# A nanobody against a Heliorestis winged helix-turn-helix regulator

## The target and its site

The target was a winged helix-turn-helix transcriptional regulator from Heliorestis, or possibly one domain of it. The site ran from a loop carrying K35 and P36, through a helix bearing E41 and N44, to strands presenting R69, E71, W74, V76 and R78, with helical E82 nearby.

Target sequence: MIETKQQEDLSFWVELFKVLSDKSRLTILALLMNKPLCVCEIVNYLGMTQPAVSQHLRRLKAVDLVKERKEGQWVVYRAHQEKIACLQQAYGRLFQFGAKEIEKVEMLRPLSTE

Starting nanobody: QVQLVESGGGLVQSGDSLRLSCTASGRISDLSLVGWYRQAPGKRRELVADILSGDGTNYADSVKGRFTISRDNTKDTVYLQMNSLKPEDTAVYYCNARVFSLELEYWGKGTQVTVSS

Co-folded model of the target and the binder:
């Protein structure tokens, strides 16, 4: 019943929420929204192992919420500001499709035939 | 140990241009990342633009296309060219520098930019 494009949009939001459903990843993203950081700084702040931090960053990068840039032996991470702003605006519209879909629900009820 | 001195702020009208300068007391090429932050009254400090020692640049969305960051290693100075200024650009602008290998961070004292409508 939901259009193919709408199904693809919902699938993306589900994956995004899965990535963001972790306190460490939310914390990393919040820090990077304010300042670029290297992996060592994130490790020192969170008190986690470097492999654990790197795994969190990989997950955030996979949904395009962070970007990395190599500078000599250092890797600098930043929040993907354009993507995040776009997602913030799109979130406000995420549930709007339901207004049309509720009409379909109501038309399927047998009691409305009279 | 590194001092950062900002200059070039002032009062201008909407649509005007300004160029901010940040001069380092040491070699600016030894700094891993140099950038500009700004803070308007009642708001938190936000990143405006920065430049890596390898010349990679980054900009906040609100200033893309209007602001340009650049570096002159011979003068140990980073510039922020600000075009098409808007009243919402009004803030104290701070220079920031990082040395990743030593986990050091330096801040300038800031320079006021005021854009009247």
């Amino acid at each position: 019943m939901i259009e193919t494009k709408q199904q693809e949009d919902l699938s993306f939001w589900v994956e995004l929420f899965k990535v963001l459903s972790d306190k460490s990843r939310l914390t990393i993203l919040a820090l990077l929204m304010n300042k670029p950081l290297c992996v060592c700084e994130i490790v020192n702040y969170l008190g986690m192992t470097q492999p654990a931090v790197s795994q969190h960053l990989r997950r955030l990068k996979a949904v395009d919420l962070v970007k990395e840039r190599k500078e000599g032996q250092w890797v600098v991470y930043r929040a993907h500001q354009e993507k995040i702003a776009c997602l913030q605006q799109a979130y406000g519209r995420l549930f709007q499709f339901g207004a049309k879909e509720i009409e379909k629900v109501e038309m399927l009820r047998p009691l409305s035939t009279e | 140990q590194v001092q950062l001195v900002e200059s070039g702020g002032g009062l201008v009208q909407s649509g005007d241009s300004l160029r901010l300068s940040c001069t380092a007391s040491g070699r600016i090429s030894d700094l891993s990342l140099v950038g500009w932050y700004r803070q308007a009254p009642g708001k938190r400090r936000e990143l405006v633009a920065d430049i890596l020692s390898g010349d990679g640049t980054n900009y906040a969305d609100s200033v893309k296309g209007r602001f340009t960051i650049s570096r002159d290693n011979t003068k140990d100075t980073v510039y922020l060219q600000m075009n098409s200024l808007k009243p919402e650009d009004t803030a104290v602008y701070y220079c920031n520098a990082r040395v990743f290998s030593l986990e050091l961070e330096y801040w300038g004292k800031g320079t006021q930019v005021t854009v009247s409508s």

Residues are numbered sequentially along each chain, without an antibody numbering scheme. All structures and binding outcomes here were computed, and none was measured. Each candidate was made by mutating the running best and was then compared with it.

## Contacts with the target's strands

The first candidate carried F100D, replacing a CDR3 phenylalanine that lay against target W74 and V76. It underperformed the starting design in silico. No reliable binding arrangement emerged, probably because a small, charged carboxylate was costly to bury and could not cover those hydrophobic side chains.

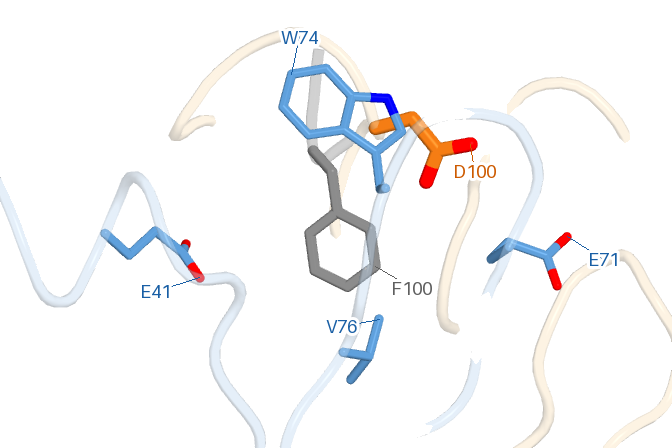
F100D laid onto the earlier pose near target E41, E71, W74 and V76, with the old side chain gray, the new one orange and target residues blue. Each close-up shows one of several predicted models, with close polar atoms joined by dashes; the text follows the consensus of the predictions, so the two can differ.

L52V shortened a CDR2 leucine that rested on target R69 and E71. Predicted affinity was lower, and the model could not place the nanobody with confidence. Valine kept the hydrophobic character but may have lacked the reach to meet these long side chains.

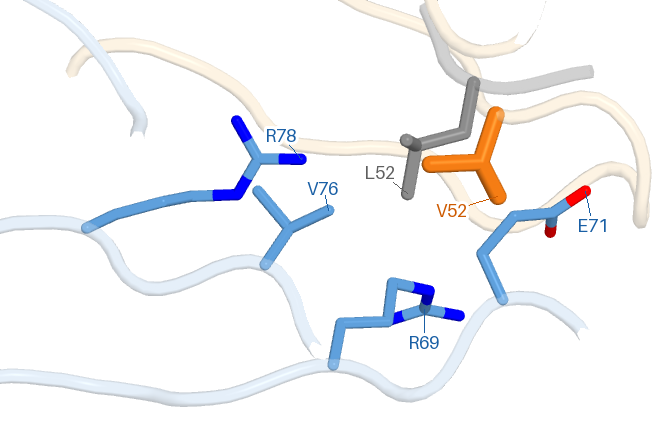
L52V beside target R69, E71, V76 and R78.

## Across the site, from P36 to R78

D50Y+E103H altered two acidic residues: D50 in CDR2 formed a salt bridge with target R78, and E103 in CDR3 hydrogen-bonded to target N44. The calculation disfavored the pair and left the binding geometry unresolved. Tyrosine could not supply a countercharge for the arginine, and histidine may have fitted the hydrogen bond poorly, but their effects could not be separated.

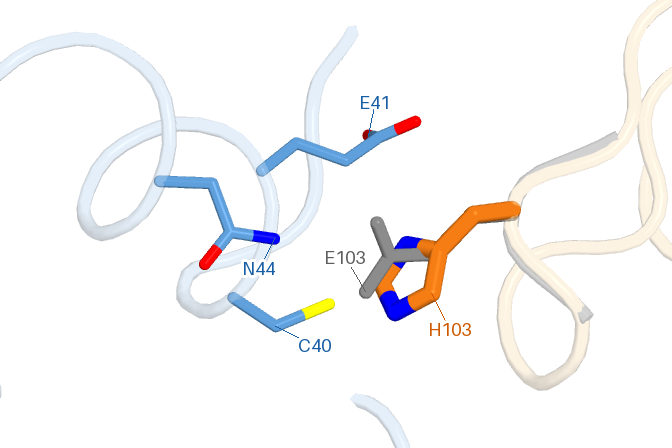
E103H laid onto the earlier pose near target C40, E41 and N44.

Next came L33I+F100S, which changed the CDR1 leucine against target P36 and the phenylalanine over target W74 and V76. The modelled interaction got weaker, with no dependable pose. Loss of the aromatic surface was a plausible cause, although isoleucine's different branching could also have disturbed the fit against the proline.

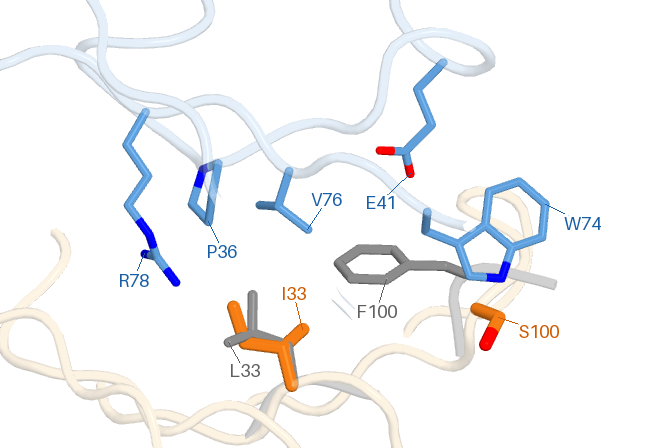
L33I+F100S laid onto the earlier pose near target P36, E41, W74, V76 and R78.

L52T+N58S trimmed two CDR2 side chains, the leucine on target R69 and E71 and an asparagine leaning on target R78. This candidate underperformed in silico. Its placement was uncertain, and either shorter residue might have left a gap against the strands. Threonine also shared the compact, branched shape of the valine tried earlier.

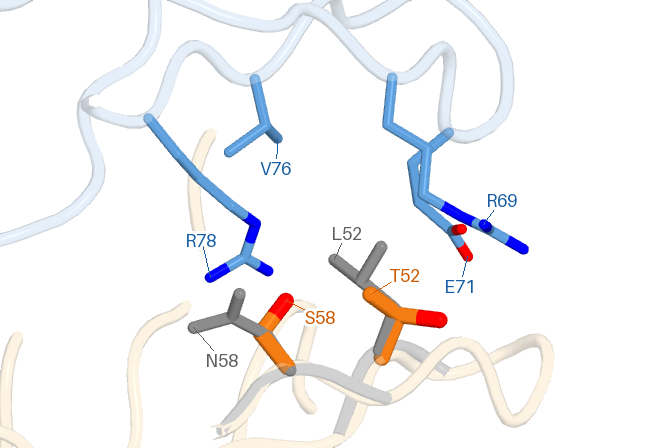
L52T+N58S laid onto the earlier pose near target R69, E71, V76 and R78.

In L33N+E103K, the binder's contact with target P36 became polar, and its hydrogen-bonding partner for target N44 reversed charge. Predicted affinity fell, and no convincing complex formed. Asparagine was probably a poorer match for a proline ring, while lysine could not accept a hydrogen bond as glutamate could. Either might have accounted for the result.

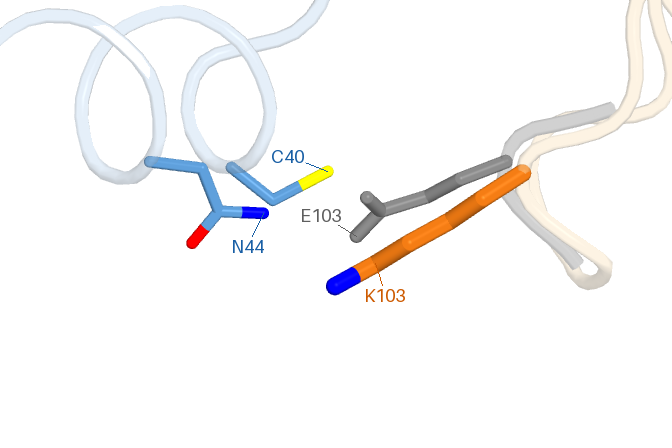
E103K laid onto the earlier pose near target C40 and N44.

R98K kept a positive charge in CDR3. The arginine there made a salt bridge with target E41, hydrogen-bonded to the backbone of target P36, and lay against the similarly charged target K35. The mutation was disfavored by the calculation, which found no settled pose. Charge alone appeared insufficient: arginine's broad guanidinium group can donate hydrogen bonds to well-separated partners, which lysine's single amino group does less readily.

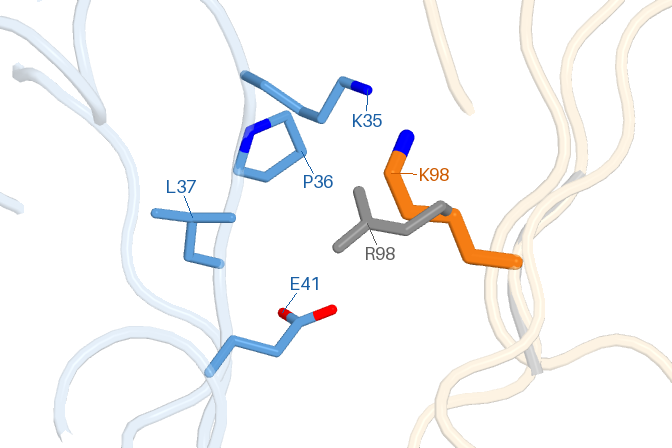
R98K laid onto the earlier pose near target K35, P36, L37 and E41.

## CDR2 beside R69 and E71

L52K+G54H replaced the leucine on target R69 and E71, along with a CDR2 glycine whose backbone hydrogen-bonded to that glutamate. The modelled interaction weakened, so the starting design remained the running best. The model offered no trustworthy contacts. Lysine might have paired with target E71 but would also have approached target R69, and histidine may have crowded the loop.

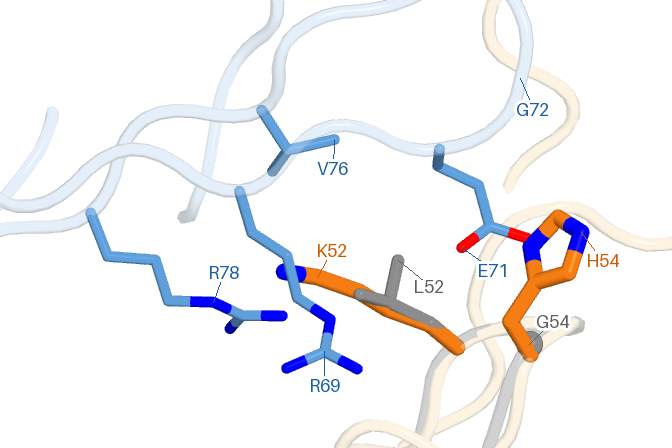
L52K+G54H laid onto the earlier pose near target R69, E71, V76 and R78.

L52F put an aromatic ring in place of the same leucine on target R69 and E71. It outperformed the starting design in silico and became the running best. The phenylalanine kept both contacts and also reached target V76, suggesting that a larger nonpolar side chain filled this space better. Elsewhere, the binder's framework Y37 came to rest on target K35, while binder R98 stopped packing against that lysine and binder S53 lost its hydrogen bond to target E71.

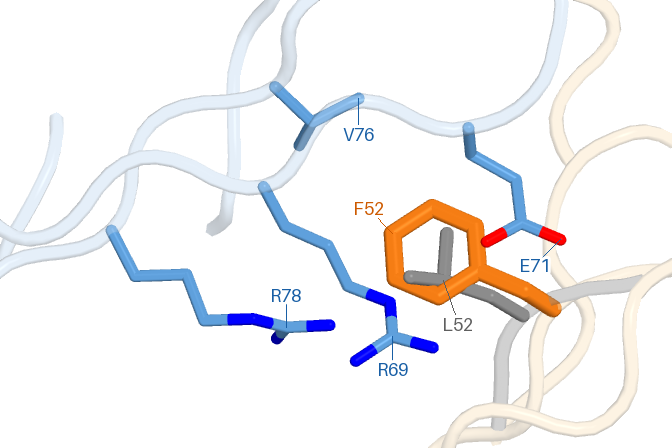
L52F beside target R69, E71, V76 and R78.

G54S+G56F gave side chains to two CDR2 glycines, which in the running best only grazed target E71 and R69, respectively. Predicted affinity was higher, and both mutations were carried forward. Binder S54 hydrogen-bonded to target E71, and binder F56 lay against target R69. A hydroxyl suits a carboxylate, and an aromatic face suits an arginine, so either or both could have supplied the gain.

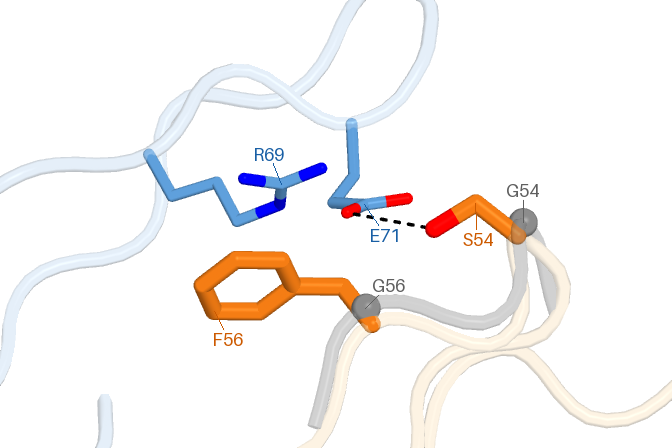
G54S+G56F beside target R69 and E71.

## Around W74 and the neighboring strand residues

F56Y+F100Y added a hydroxyl to each of two binder rings, one on target R69 and the other over target W74 and V76. The modelled interaction became much weaker, and the nanobody had no well-defined placement. One of the hydroxyls may have been crowded or buried without a partner, though the paired mutation did not reveal which.

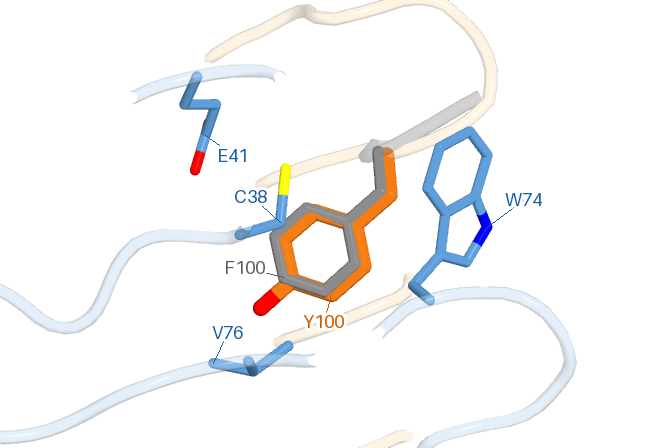
F100Y laid onto the earlier pose near target C38, E41, W74 and V76.

S32N lengthened a CDR1 serine that had no consistent contact with the target. The calculation strongly disfavored it. The asparagine only brushed target W74, and binder F52 lost its contact with target R69. These modest shifts did not explain so large a drop.

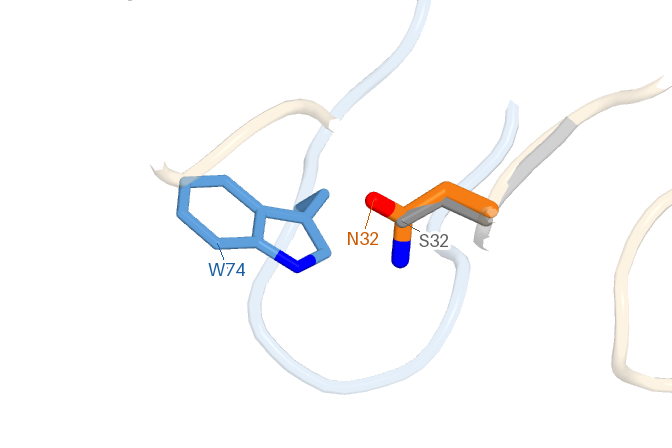
S32N beside target W74.

F52V+E103K shrank the binder ring spanning target R69, E71 and V76 and reversed the charge of the glutamate bonded to target N44. This candidate underperformed by a wide margin in silico and yielded no credible pose. Valine had already been disfavored alone at position 52, making lost packing a likely contributor, but the lysine's share remained unknown.

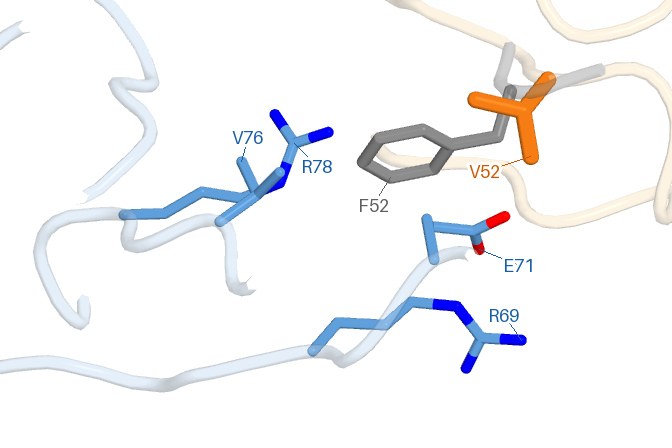
F52V laid onto the earlier pose near target R69, E71, V76 and R78.

D50V+F52V placed valines at the binder's salt bridge to target R78 and at its contact with target R69, E71 and V76. Predicted affinity was far lower, with the binding mode unresolved. Removing a countercharge and an aromatic ring together probably left this part of the strands poorly complemented, both electrostatically and in shape.

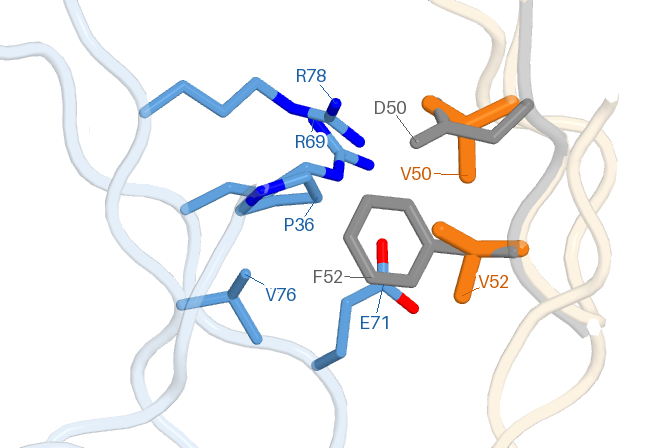
D50V+F52V laid onto the earlier pose near target P36, R69, E71, V76 and R78.

F56E+S101L exchanged the ring on target R69 for an acid and enlarged a CDR3 serine that by then made only glancing contact with target W74. The pair was heavily disfavored by the calculation, and no firm pose emerged. A possible salt bridge to the arginine may have been a poor trade for aromatic packing, particularly with target E71 nearby. The branched leucine could also have fitted badly.

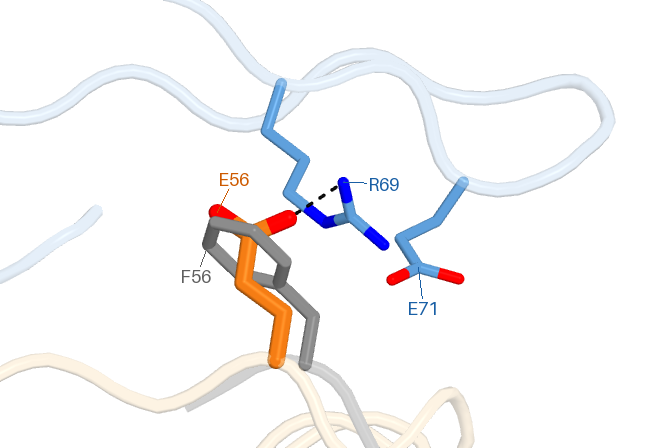
F56E beside target R69 and E71.

## CDR3 between the helix and the strands

N58Y+R98W introduced two bulky aromatics. Binder N58 had rested on target R78, while binder R98 touched target K35 and bonded to target E41 and the P36 backbone. The modelled interaction weakened sharply, leaving the nanobody's position in doubt. Tryptophan could not form the salt bridge, consistent with a need for arginine, although crowding by the tyrosine was also possible.

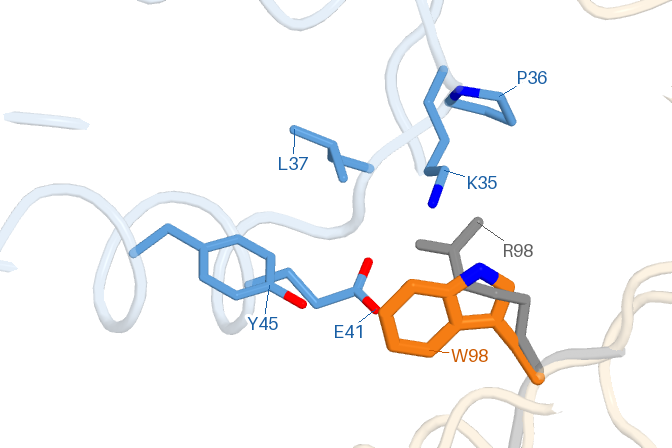
R98W laid onto the earlier pose near target K35, P36, L37, E41 and Y45.

S32N+S101K combined the earlier mutation of the CDR1 serine, which lacked a regular target contact, with a lysine in place of the serine grazing target W74. It outperformed the running best in silico and took its place. Binder K101 packed against target W74, and binder E103 gained packing against target N44. As before, binder N32 only brushed the tryptophan and binder F52 lost contact with target R69.

Since S32N alone had been strongly disfavored, the lysine appeared to make the difference, perhaps by laying its long chain and positive charge along the indole ring. S101K was never tried alone, so whether it needed the asparagine remained open.

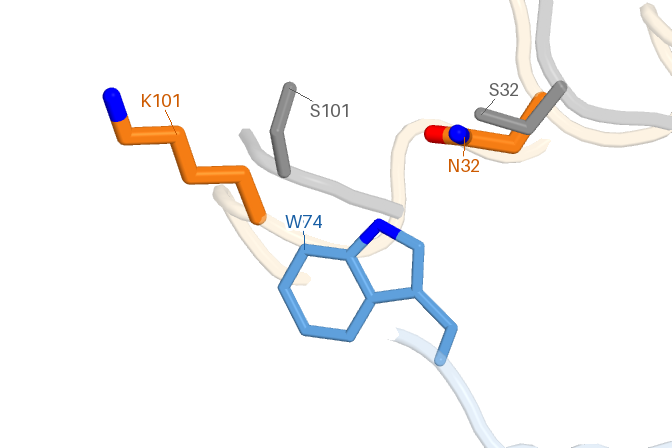
S32N+S101K beside target W74.

F100T replaced the CDR3 ring, which in this running best touched target C38, E41, W74 and V76. Predicted affinity dropped steeply, and the model could not settle on a complex. Threonine was probably too small to span the loop, helix and strand residues that the phenylalanine had covered.

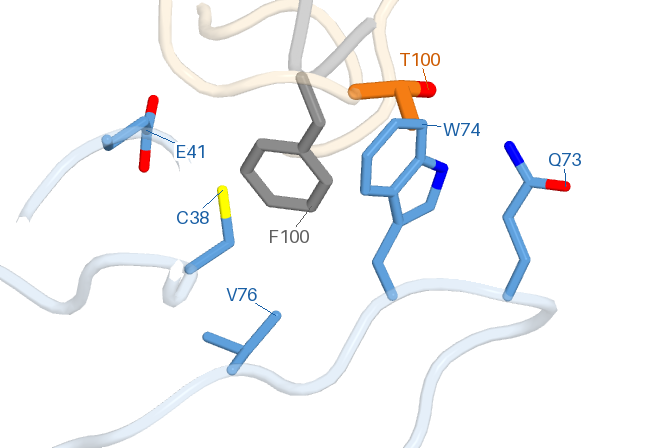
F100T laid onto the earlier pose near target C38, E41, Q73, W74 and V76.

## The assembled interface

The best design overall carried S32N+L52F+G54S+G56F+S101K. It far outperformed the starting nanobody in silico, although confidence in its predicted interface was only moderate.

Final nanobody: QVQLVESGGGLVQSGDSLRLSCTASGRISDLNLVGWYRQAPGKRRELVADIFSSDFTNYADSVKGRFTISRDNTKDTVYLQMNSLKPEDTAVYYCNARVFKLELEYWGKGTQVTVSS

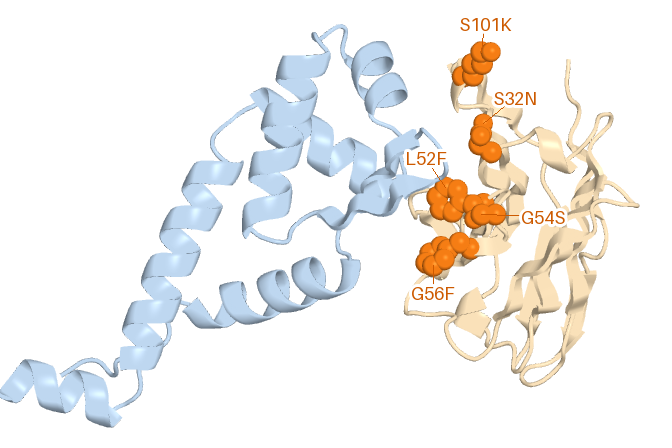
The whole final complex, with the target pale blue, the binder pale orange and side chains that differ from the start shown as orange spheres.

## What this target wants from a binder

The predictions favored broad nonpolar side chains over the target's strands, with binder F100 covering target W74 and V76 and binder F52 against target E71 and V76. They also favored binder S54 and F56 as a pair, offering a hydroxyl to target E71 and a ring to target R69. Beside target W74, they favored lysine at binder position 101, though only its combination with N32 was examined.

Among the original polar contacts, binder R98 had the clearest support, linking target E41 to the P36 backbone in a way lysine apparently could not. Binder L33 on target P36, D50 and N58 on target R78, and E103 on target N44 looked worth keeping, but were only ever mutated alongside other positions. Binder E105 retained its salt bridge with target K35 and binder D61 stayed near the like-charged target E82, both untested.

The calculations argued against small or polar residues at binder positions 52 and 100, replacing R98, and introducing S32N alone. Even tyrosines at 56 and 100 together were strongly disfavored. Overall, the predictions favored adding close packing around the strands while preserving the existing salt bridges.